The target is a carrier domain-containing protein from Actinomycetes.

Target sequence: MSLEREITEHIVSTYLPGTPADELEPTLDLFDSGVVSSLQLLELIEWLRSRYAIPVDDLALSPRSFRSVAAIREFVGNAQELSYARVDGE

Starting nanobody binder, numbered sequentially along the chain: EVQLVESGGGLVQPGRSLTLSCAASGFTFEDAIMGWYRQAPGKQRELVAAIDNDVALYADSVKGRFTISRDNAKNSIYLQMNSLRPEDTALYYCARFRLTETVYSIVWGQGTQVTVSS

Structure prediction before any mutation:
């Protein structure tokens, strides 16, 4: 399952039950649209941390990185790309 | 200065109950999103439950068994843990969540150990 598809399916199953995954625009702001509350955004961030092994420290993360499927995909993909680039770049 | 002090941990048998408490100071308590996290050996810290005013959420693994509550008069949150399982064994942290347009951060207490074993 692709990264974007996995994230989209989690969001629709959890916060938009009954909505087909194809109908969630990747650029939709999940918070401003009312899809997630502040508490649900916390829940989503915690799911992402667990699912993709994002470090849990007190380093400030911008909530903008988690406001849409596209932003989340970019954040997670950049973390994966840095890992691959470290290995490739020797 | 933010302080979070957990208490109530211990060794219990599977199927039993515990109540954790967290006393908080150094911030406007009734406006804060508060929660409980746990960390088992060799695992990442994970969210167990969180509360914003009267609205709570729970990790799927604890739904129906754990209840978070808050008492604004005592600047405290609680975690009622029923039907405890060995998998619930972890260091449990009280946490204050800060979420703004530009900041996401979590402040932790020292933790209280819960051990569920025969």
């Amino acid at each position: 399952m692709s990264l974007e598809r996995e994230i989209t399916e989690h969001i629709v199953s959890t916060y938009l039950p009954g909505t087909p995954a194809d109908e969630l625009e990747p650029t939709l702001d999940l918070f401003d649209s009312g899809v997630v509350s502040s508490l649900q955004l916390l829940e989503l961030i915690e799911w992402l941390r667990s699912r993709y092994a994002i470090p849990v420290d007190d380093l400030a993360l911008s909530p903008r990185s988690f406001r849409s499927v596209a932003a989340i995909r970019e954040f997670v993909g950049n973390a994966q790309e840095l890992s691959y680039a470290r290995v490739d770049g020797e | 200065e933010v302080q979070l002090v957990e208490s109530g941990g211990g060794l219990v048998q599977p199927g039993r109950s515990l109540t954790l408490s967290c006393a908080a100071s150094g911030f406007t308590f009734e406006d804060a999103i508060m929660g409980w996290y746990r960390q088992a050996p060799g695992k990442q810290r994970e969210l167990v439950a969180a509360i914003d005013n009267d609205v709570a959420l729970y990790a799927d693994s604890v739904k129906g068994r754990f209840t978070i509550s808050r008492d604004n008069a005592k600047n405290s949150i609680y975690l009622q843990m029923n039907s405890l399982r060995p998998e619930d064994t972890a260091l449990y942290y009280c946490a204050r969540f800060r979420l703004t347009e530009t900041v996401y951060s979590i402040v932790w207490g020292q933790g209280t150990q819960v051990t569920v074993s025969s």

All structures and outcomes here are computed rather than measured, so read every effect on binding as a prediction.

## Trial 1: Tyr58 and Tyr104

Problem: Estimate whether giving the binder lysine in place of Tyr58 and arginine in place of Tyr104 improves, impairs or maintains binding.

Solution: It likely impairs predicted binding, so the starting design remains the baseline. Tyr104 lies against target Leu42, Ile45, Leu61 and Pro63, hydrogen-bonding to the target's Glu46 and Leu61 backbone, while Tyr58 only grazes target Glu43. The variant cannot be placed reliably. Arginine may suit that greasy patch poorly, but neither change is tested alone.

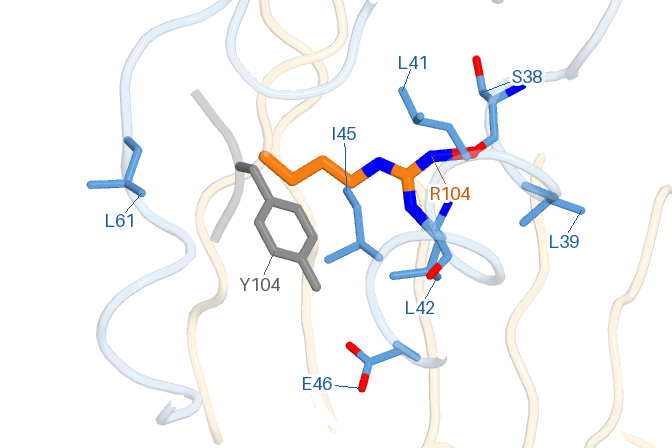
Arginine in place of Tyr104 near target Leu42, Ile45 and Leu61, with the old side chain gray, the new one orange and target residues blue. These views use one predicted model apiece and draw its polar contacts as dashes; the text goes by what most predictions agree on, which may be fewer bonds.

## Trial 2: Asp52

Problem: With glutamate in place of Asp52, is the binder tighter or looser than the baseline?

Solution: Neither; predicted affinity is about the same, and the change is not kept. Both acids rest against target Leu39. The longer glutamate adds a hydrogen bond to that residue's backbone, with no evident benefit.

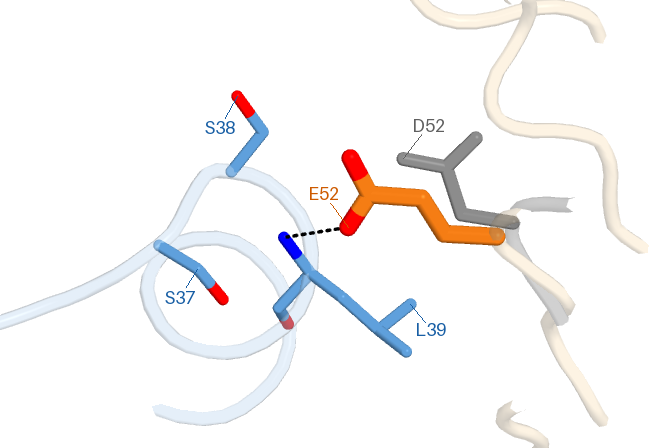
Glutamate in place of Asp52, beside target Ser37, Ser38 and Leu39.

## Trial 3: Phe97 and Tyr104

Problem: Is binding preserved when the binder has proline in place of Phe97 and isoleucine in place of Tyr104?

Solution: It is preserved and improved in the prediction, and both changes enter the baseline. Proline keeps the contact with target Leu42. Isoleucine gives up tyrosine's hydrogen bonds and its packing against target Leu42 and Ile45, settling on Leu61, Ser62, Pro63 and Phe66.

Elsewhere, binder Ile33 reaches target Leu39, and binder Leu99 leaves target Pro63. The target's Glu46 trades contact with binder Tyr37 for a hydrogen bond to the backbone of binder Leu47, though it also nears the binder's like-charged Glu46. The smaller side chains may let the binder seat differently, but neither can be credited alone.

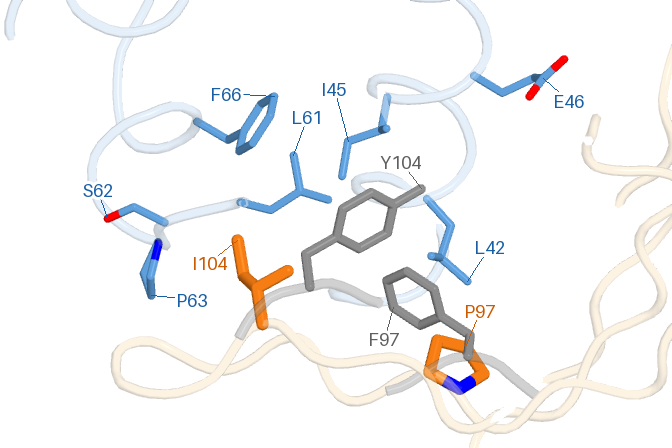
Isoleucine in place of Tyr104 and proline in place of Phe97, with target Leu42, Leu61, Pro63 and Phe66.

## Trial 4: Ala50, Leu99 and Glu101

Problem: Does giving the binder isoleucine in place of Ala50, methionine in place of Leu99 and arginine in place of Glu101 weaken binding?

Solution: Yes, predicted binding falls sharply, and the baseline stands. Ala50 sits at the edge of target Leu39 and Leu42. Leu99 meets target Leu41 and Leu42, with its backbone hydrogen-bonded to Ser38. Glu101 forms a salt bridge with target Arg67, close to Asp32. The variant has no dependable modeled position, so crowding and charge reversal are only possible causes.

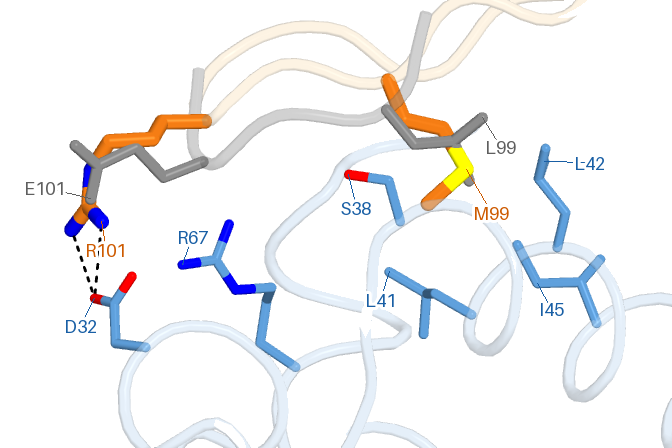
Methionine in place of Leu99 and arginine in place of Glu101, with target Asp32, Leu41, Leu42 and Arg67.

## Trial 5: Ala32, Asp52 and Glu101

Problem: Gain, loss or no change from serine in place of Ala32, glutamate in place of Asp52 and aspartate in place of Glu101 in the binder?

Solution: A predicted gain, and all three are carried forward. Position 32 makes no lasting contact either way, and position 52 stays against target Leu39. The shorter Asp101 just brushes target Pro63, losing both the salt bridge to Arg67 and the closeness to Asp32. Relief of repulsion between acids may help, although this trial does not isolate it.

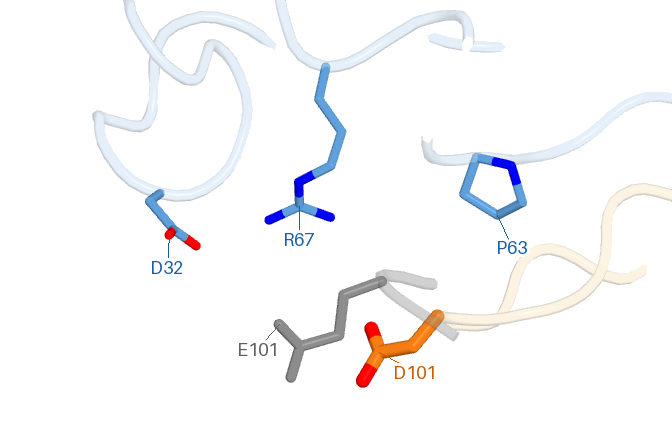
Aspartate in place of Glu101, with target Asp32, Pro63 and Arg67.

## Trial 6: Pro97 and Thr102

Problem: Estimate how binding responds when the binder takes isoleucine in place of Pro97 and valine in place of Thr102.

Solution: It is expected to suffer, and neither change is kept. Position 97 still meets target Leu42, and Val102 skims target Ser62 as well as Pro63. The losses lie farther away: binder Ile33 leaves target Ser38 and Leu39, and binder Arg45 loses its salt bridge to target Asp57. This suggests a shift in how the binder sits.

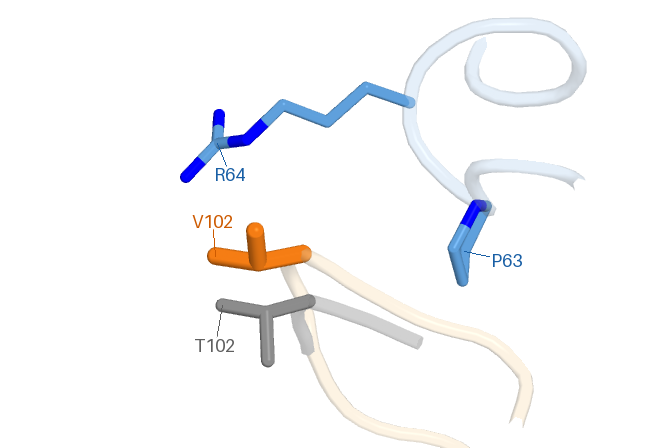
Valine in place of Thr102, near target Pro63 and Arg64.

## Trial 7: Ile33

Problem: Does serine in place of Ile33 make a tighter or a looser binder?

Solution: Much looser, by prediction, so Ile33 stays. Isoleucine covers target Ser38 and Leu39, whereas the small, polar serine only grazes Leu42. Binder Leu99 also leaves target Leu41, and binder Gln44 loses its hydrogen bond to the backbone of target Ile54. Position 33 appears to need nonpolar bulk.

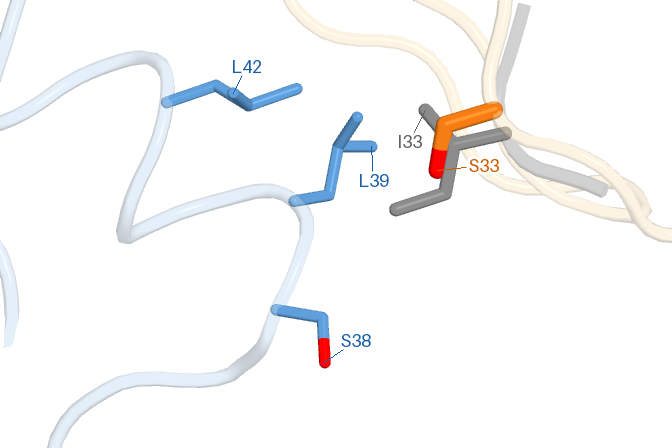
Serine in place of Ile33, with target Ser38, Leu39 and Leu42.

## Trial 8: Pro97, Leu99 and Thr100

Problem: Is binding preserved in a binder with methionine in place of Pro97, glutamate in place of Leu99 and methionine in place of Thr100?

Solution: No, modeled binding is greatly reduced, and the baseline holds. Met97 retains target Leu42, while Met100 loses a faint contact with target Pro63. Leu99 nestles against target Ser38, Leu41 and Leu42, but Glu99 hardly reaches even Ser38. Binder Leu47, Leu57 and Ile104 lose some packing too. A charge facing the target's leucines is a plausible, unproven cause.

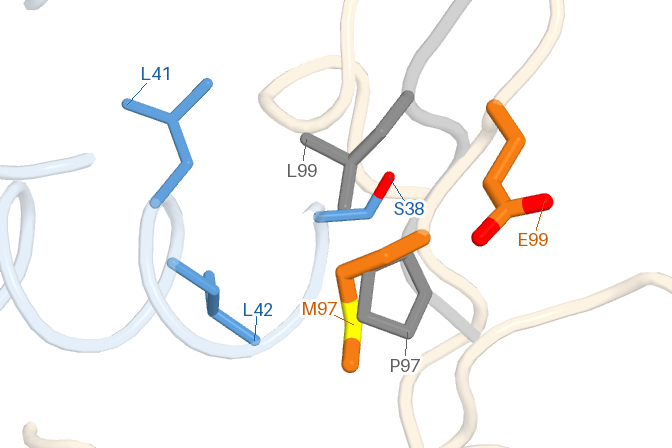
Glutamate in place of Leu99 and methionine in place of Pro97, with target Ser38, Leu41 and Leu42.

## Trial 9: Glu52, Val55 and Ile104

Problem: Do arginine in place of Glu52, leucine in place of Val55 and tyrosine in place of Ile104 weaken the binder's hold?

Solution: Yes, severely in the prediction, and none is kept. Arg52 swaps packing against target Leu39 for a hydrogen bond to Ser38, and Leu55 nearly loses that same leucine. Tyr104 meets target Ile45 instead of the patch around Pro63. Binder Asp101 gains a salt bridge to target Arg67, while binder Arg45 loses its own. The lost packing may outweigh the new polar contacts.

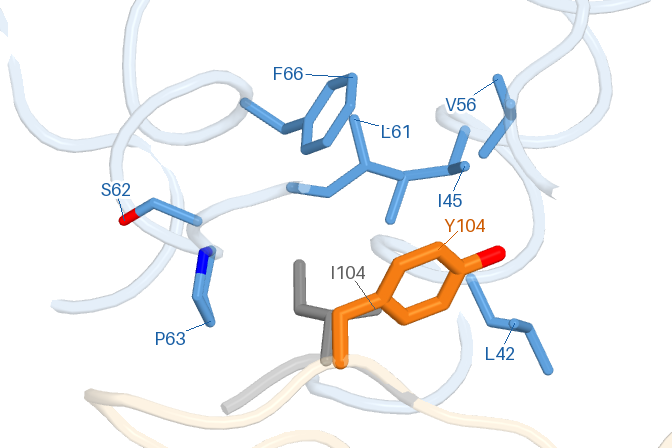
Tyrosine in place of Ile104, with target Ile45, Leu61, Pro63 and Phe66.

## Trial 10: Glu52

Problem: Gain, loss or no change from tryptophan in place of Glu52 in the binder?

Solution: A large predicted loss, so Glu52 remains. Glutamate lies against target Leu39, but the tryptophan variant yields no trustworthy arrangement to compare. Its rigid rings may be too large for a site that accepts aspartate or glutamate.

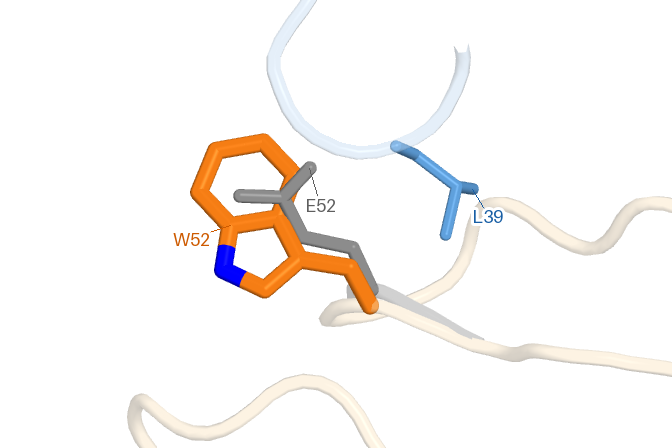
Tryptophan in place of Glu52, beside target Leu39.

## Trial 11: Leu57

Problem: Estimate whether aspartate in place of Leu57 in the binder improves, impairs or maintains binding.

Solution: It is predicted to impair binding badly, and Leu57 stays. Leucine spans target Leu39 and Glu43. Aspartate still touches Leu39 but brings a negative charge close to Glu43, so repulsion is a likely cause. Binder Tyr37 gains a hydrogen bond to target Glu46, while binder Leu47 and Gln44 lose their contacts with target Leu42 and Ile54, respectively.

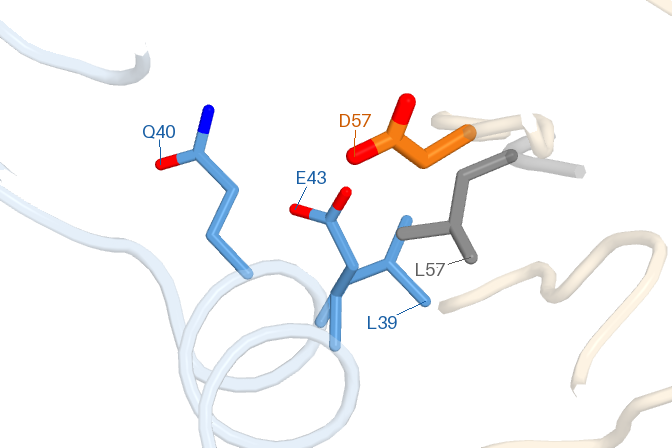
Aspartate in place of Leu57, with target Leu39, Gln40 and Glu43.

## Trial 12: Ala50, Leu57 and Ile104

Problem: Is the binder tighter or looser with glycine in place of Ala50, phenylalanine in place of Leu57 and leucine in place of Ile104?

Solution: Far looser, as modeled, and the baseline is unchanged. Position 50 remains marginal, and Phe57 keeps target Leu39 and Glu43. Leu104 holds target Pro63 but lets go of Leu61, Ser62 and Phe66. Binder Val55 leaves target Leu39, and binder Arg45 loses its salt bridge. Side-chain shape at 104 may matter, though the other changes could contribute.

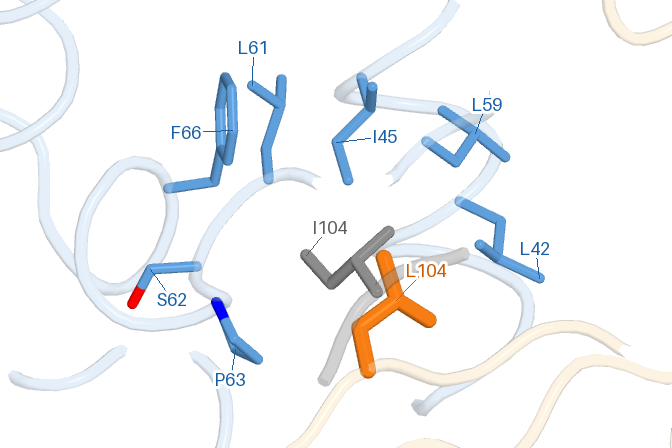
Leucine in place of Ile104, with target Leu61, Ser62, Pro63 and Phe66.

## Trial 13: Glu52

Problem: Is binding preserved with arginine in place of Glu52 as the binder's only change?

Solution: No, predicted binding drops steeply, and glutamate is retained. Arginine again exchanges packing against target Leu39 for a hydrogen bond to Ser38. Binder Gln44, Arg45 and Leu47 lose contacts with target Ile54, Asp57 and Leu42, respectively. Together with the tryptophan result, this suggests that large side chains fit poorly here, and charge may also matter.

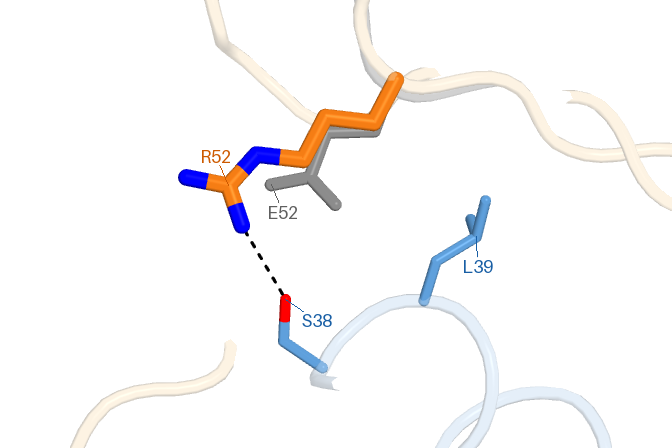
Arginine in place of Glu52, beside target Ser38 and Leu39.

## Trial 14: Thr102

Problem: Does valine in place of Thr102, alone, weaken the binder's hold?

Solution: Yes, it is predicted to, and Thr102 stays. Threonine lightly touches target Pro63, and valine adds only glancing contacts with Leu61 and Ser62. These contacts do not explain the loss. Since the side chains are similar in shape, threonine's hydroxyl may be useful.

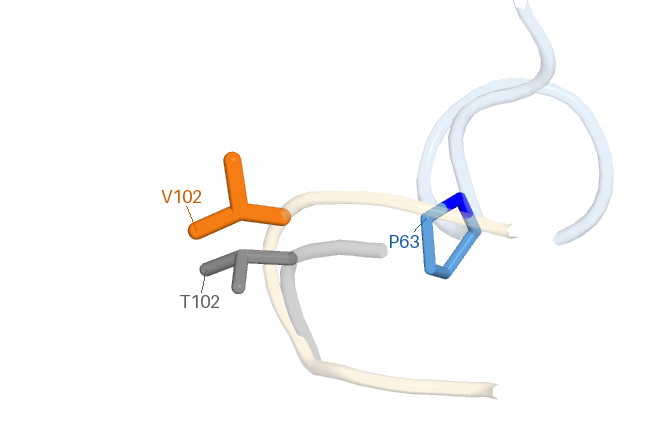
Valine in place of Thr102, beside target Pro63.

## Trial 15: Thr102

Problem: Gain, loss or no change from leucine in place of Thr102 in the binder?

Solution: A computed loss, so the baseline stands. Like valine, leucine merely skims target Leu61 and Ser62 in addition to Pro63. Binder Arg45 loses its salt bridge, and binder Leu47 leaves target Leu42. A nonpolar side chain here seems to find too little packing to repay the missing hydroxyl.

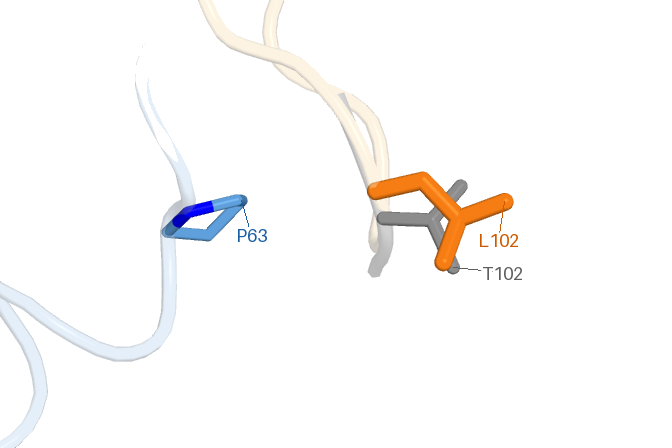
Leucine in place of Thr102, beside target Pro63.

## Trial 16: Pro97, Thr102 and Ile104

Problem: Estimate the effect on the binder of leucine in place of Pro97, glycine in place of Thr102 and phenylalanine in place of Ile104.

Solution: Predicted binding is impaired, and none is adopted. Leu97 keeps target Leu42, and position 102 stays peripheral. Phe104 abandons the target's Pro63 patch for Leu42. Binder Arg45 trades its salt bridge for packing against target Val56, while binder Ile33 and Gln44 lose contacts. Uncovering the patch may contribute, but the changes cannot be separated.

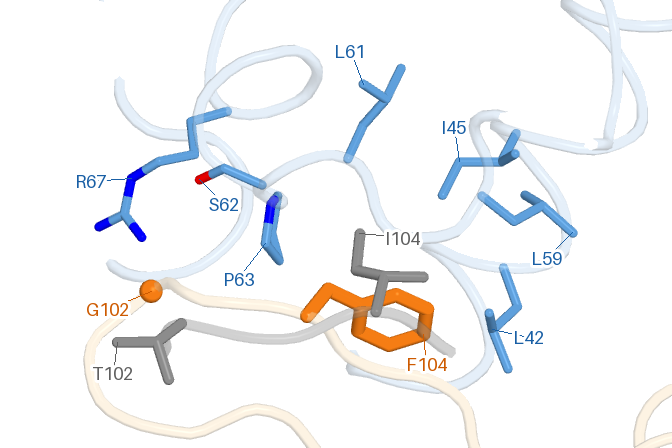
Phenylalanine in place of Ile104 and glycine in place of Thr102, with target Leu42, Leu61 and Pro63.

## Trial 17: Ile33 and Ile104

Problem: With leucine in place of Ile33 and histidine in place of Ile104, is the binder tighter or looser?

Solution: Neither; expected affinity roughly matches the baseline, which is retained. Leu33 keeps target Ser38 and Leu39 and adds Leu42. His104 keeps target Leu61, Ser62 and Pro63, exchanges Phe66 for Ala60, and hydrogen-bonds to the Leu61 backbone. Binder Gln44 shifts its hydrogen bond from target Ile54 to Ala53. Similar coverage may explain the tie, though opposing effects could also cancel.

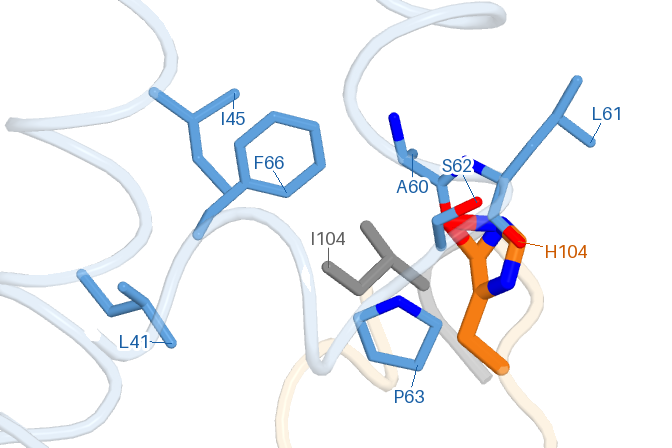
Histidine in place of Ile104, with target Ala60, Leu61, Ser62 and Pro63.

## Trial 18: Asp101

Problem: Is binding preserved with tryptophan in place of Asp101 in the binder?

Solution: No, it is predicted to fall greatly, and Asp101 stays. Aspartate scarcely meets target Pro63, whereas tryptophan lies against Phe31 and Asp32. Meanwhile, binder Gln44 loses its bond to target Ile54, and binder Leu57 leaves target Glu43. Accommodating the rings may pull the binder off more valuable contacts.

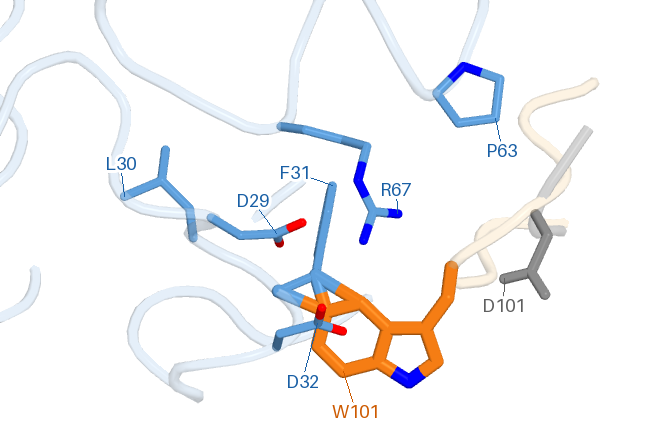
Tryptophan in place of Asp101, with target Phe31, Asp32 and Pro63.

## Trial 19: Val103

Problem: Does glutamate in place of Val103 weaken the binder's hold?

Solution: No, it strengthens predicted binding and joins the baseline. Both side chains only brush target Pro63, so the contacts do not explain the gain.

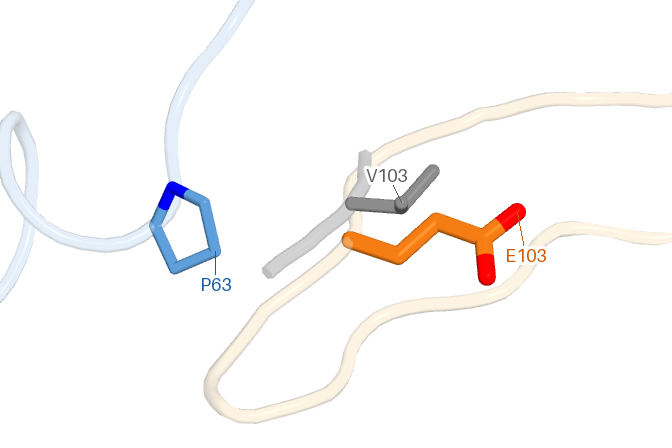
Glutamate in place of Val103, beside target Pro63.

## What this target wants

The best design combines trials 3, 5 and 19, carrying Ser32, Glu52, Pro97, Asp101, Glu103 and Ile104. It is predicted to bind far better than the starting design, and its interface is modeled with confidence.

Final sequence: EVQLVESGGGLVQPGRSLTLSCAASGFTFEDSIMGWYRQAPGKQRELVAAIENDVALYADSVKGRFTISRDNAKNSIYLQMNSLRPEDTALYYCARPRLTDTEISIVWGQGTQVTVSS

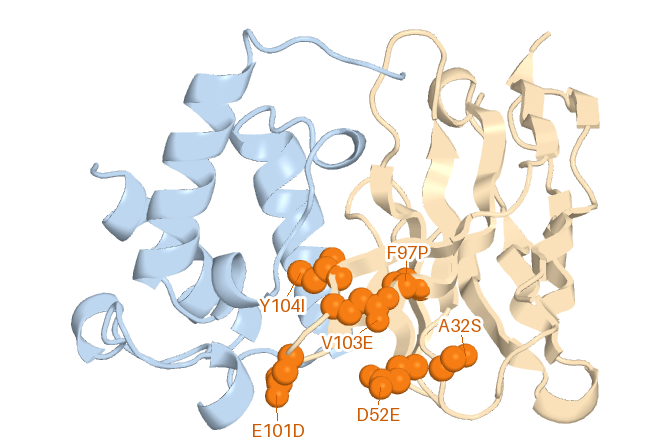
The whole final complex, with the target pale blue, the binder pale orange and side chains that differ from the start as orange spheres.

The predictions favor close, mostly nonpolar packing along the target helix from Ser38 to Glu46, supplied by binder Ile33, Leu47, Val55, Leu57, Pro97 and Leu99. At binder position 52, either aspartate or glutamate fits against target Leu39. Binder position 104 does best covering the target's patch around Leu61 and Pro63, as isoleucine does alongside binder Pro97; histidine is comparable when paired with binder Leu33.

The framework supplies polar contacts. Binder Gln44 hydrogen-bonds to target Arg49 and the Ile54 backbone, while binder Arg45 and Glu46 form salt bridges with target Asp57 and Arg49, respectively. In the binder's CDR3 loop, the predictions favor polar residues where contact is slight: Asp101, Thr102 and Glu103.

On the binder, the predictions argue against serine at 33, arginine or tryptophan at 52, aspartate at 57, tryptophan at 101, and valine or leucine at 102. Less directly, since the evidence comes from combined changes, they also discourage an acid at 99 and side chains at 104 that leave much of the target's Pro63 patch uncovered.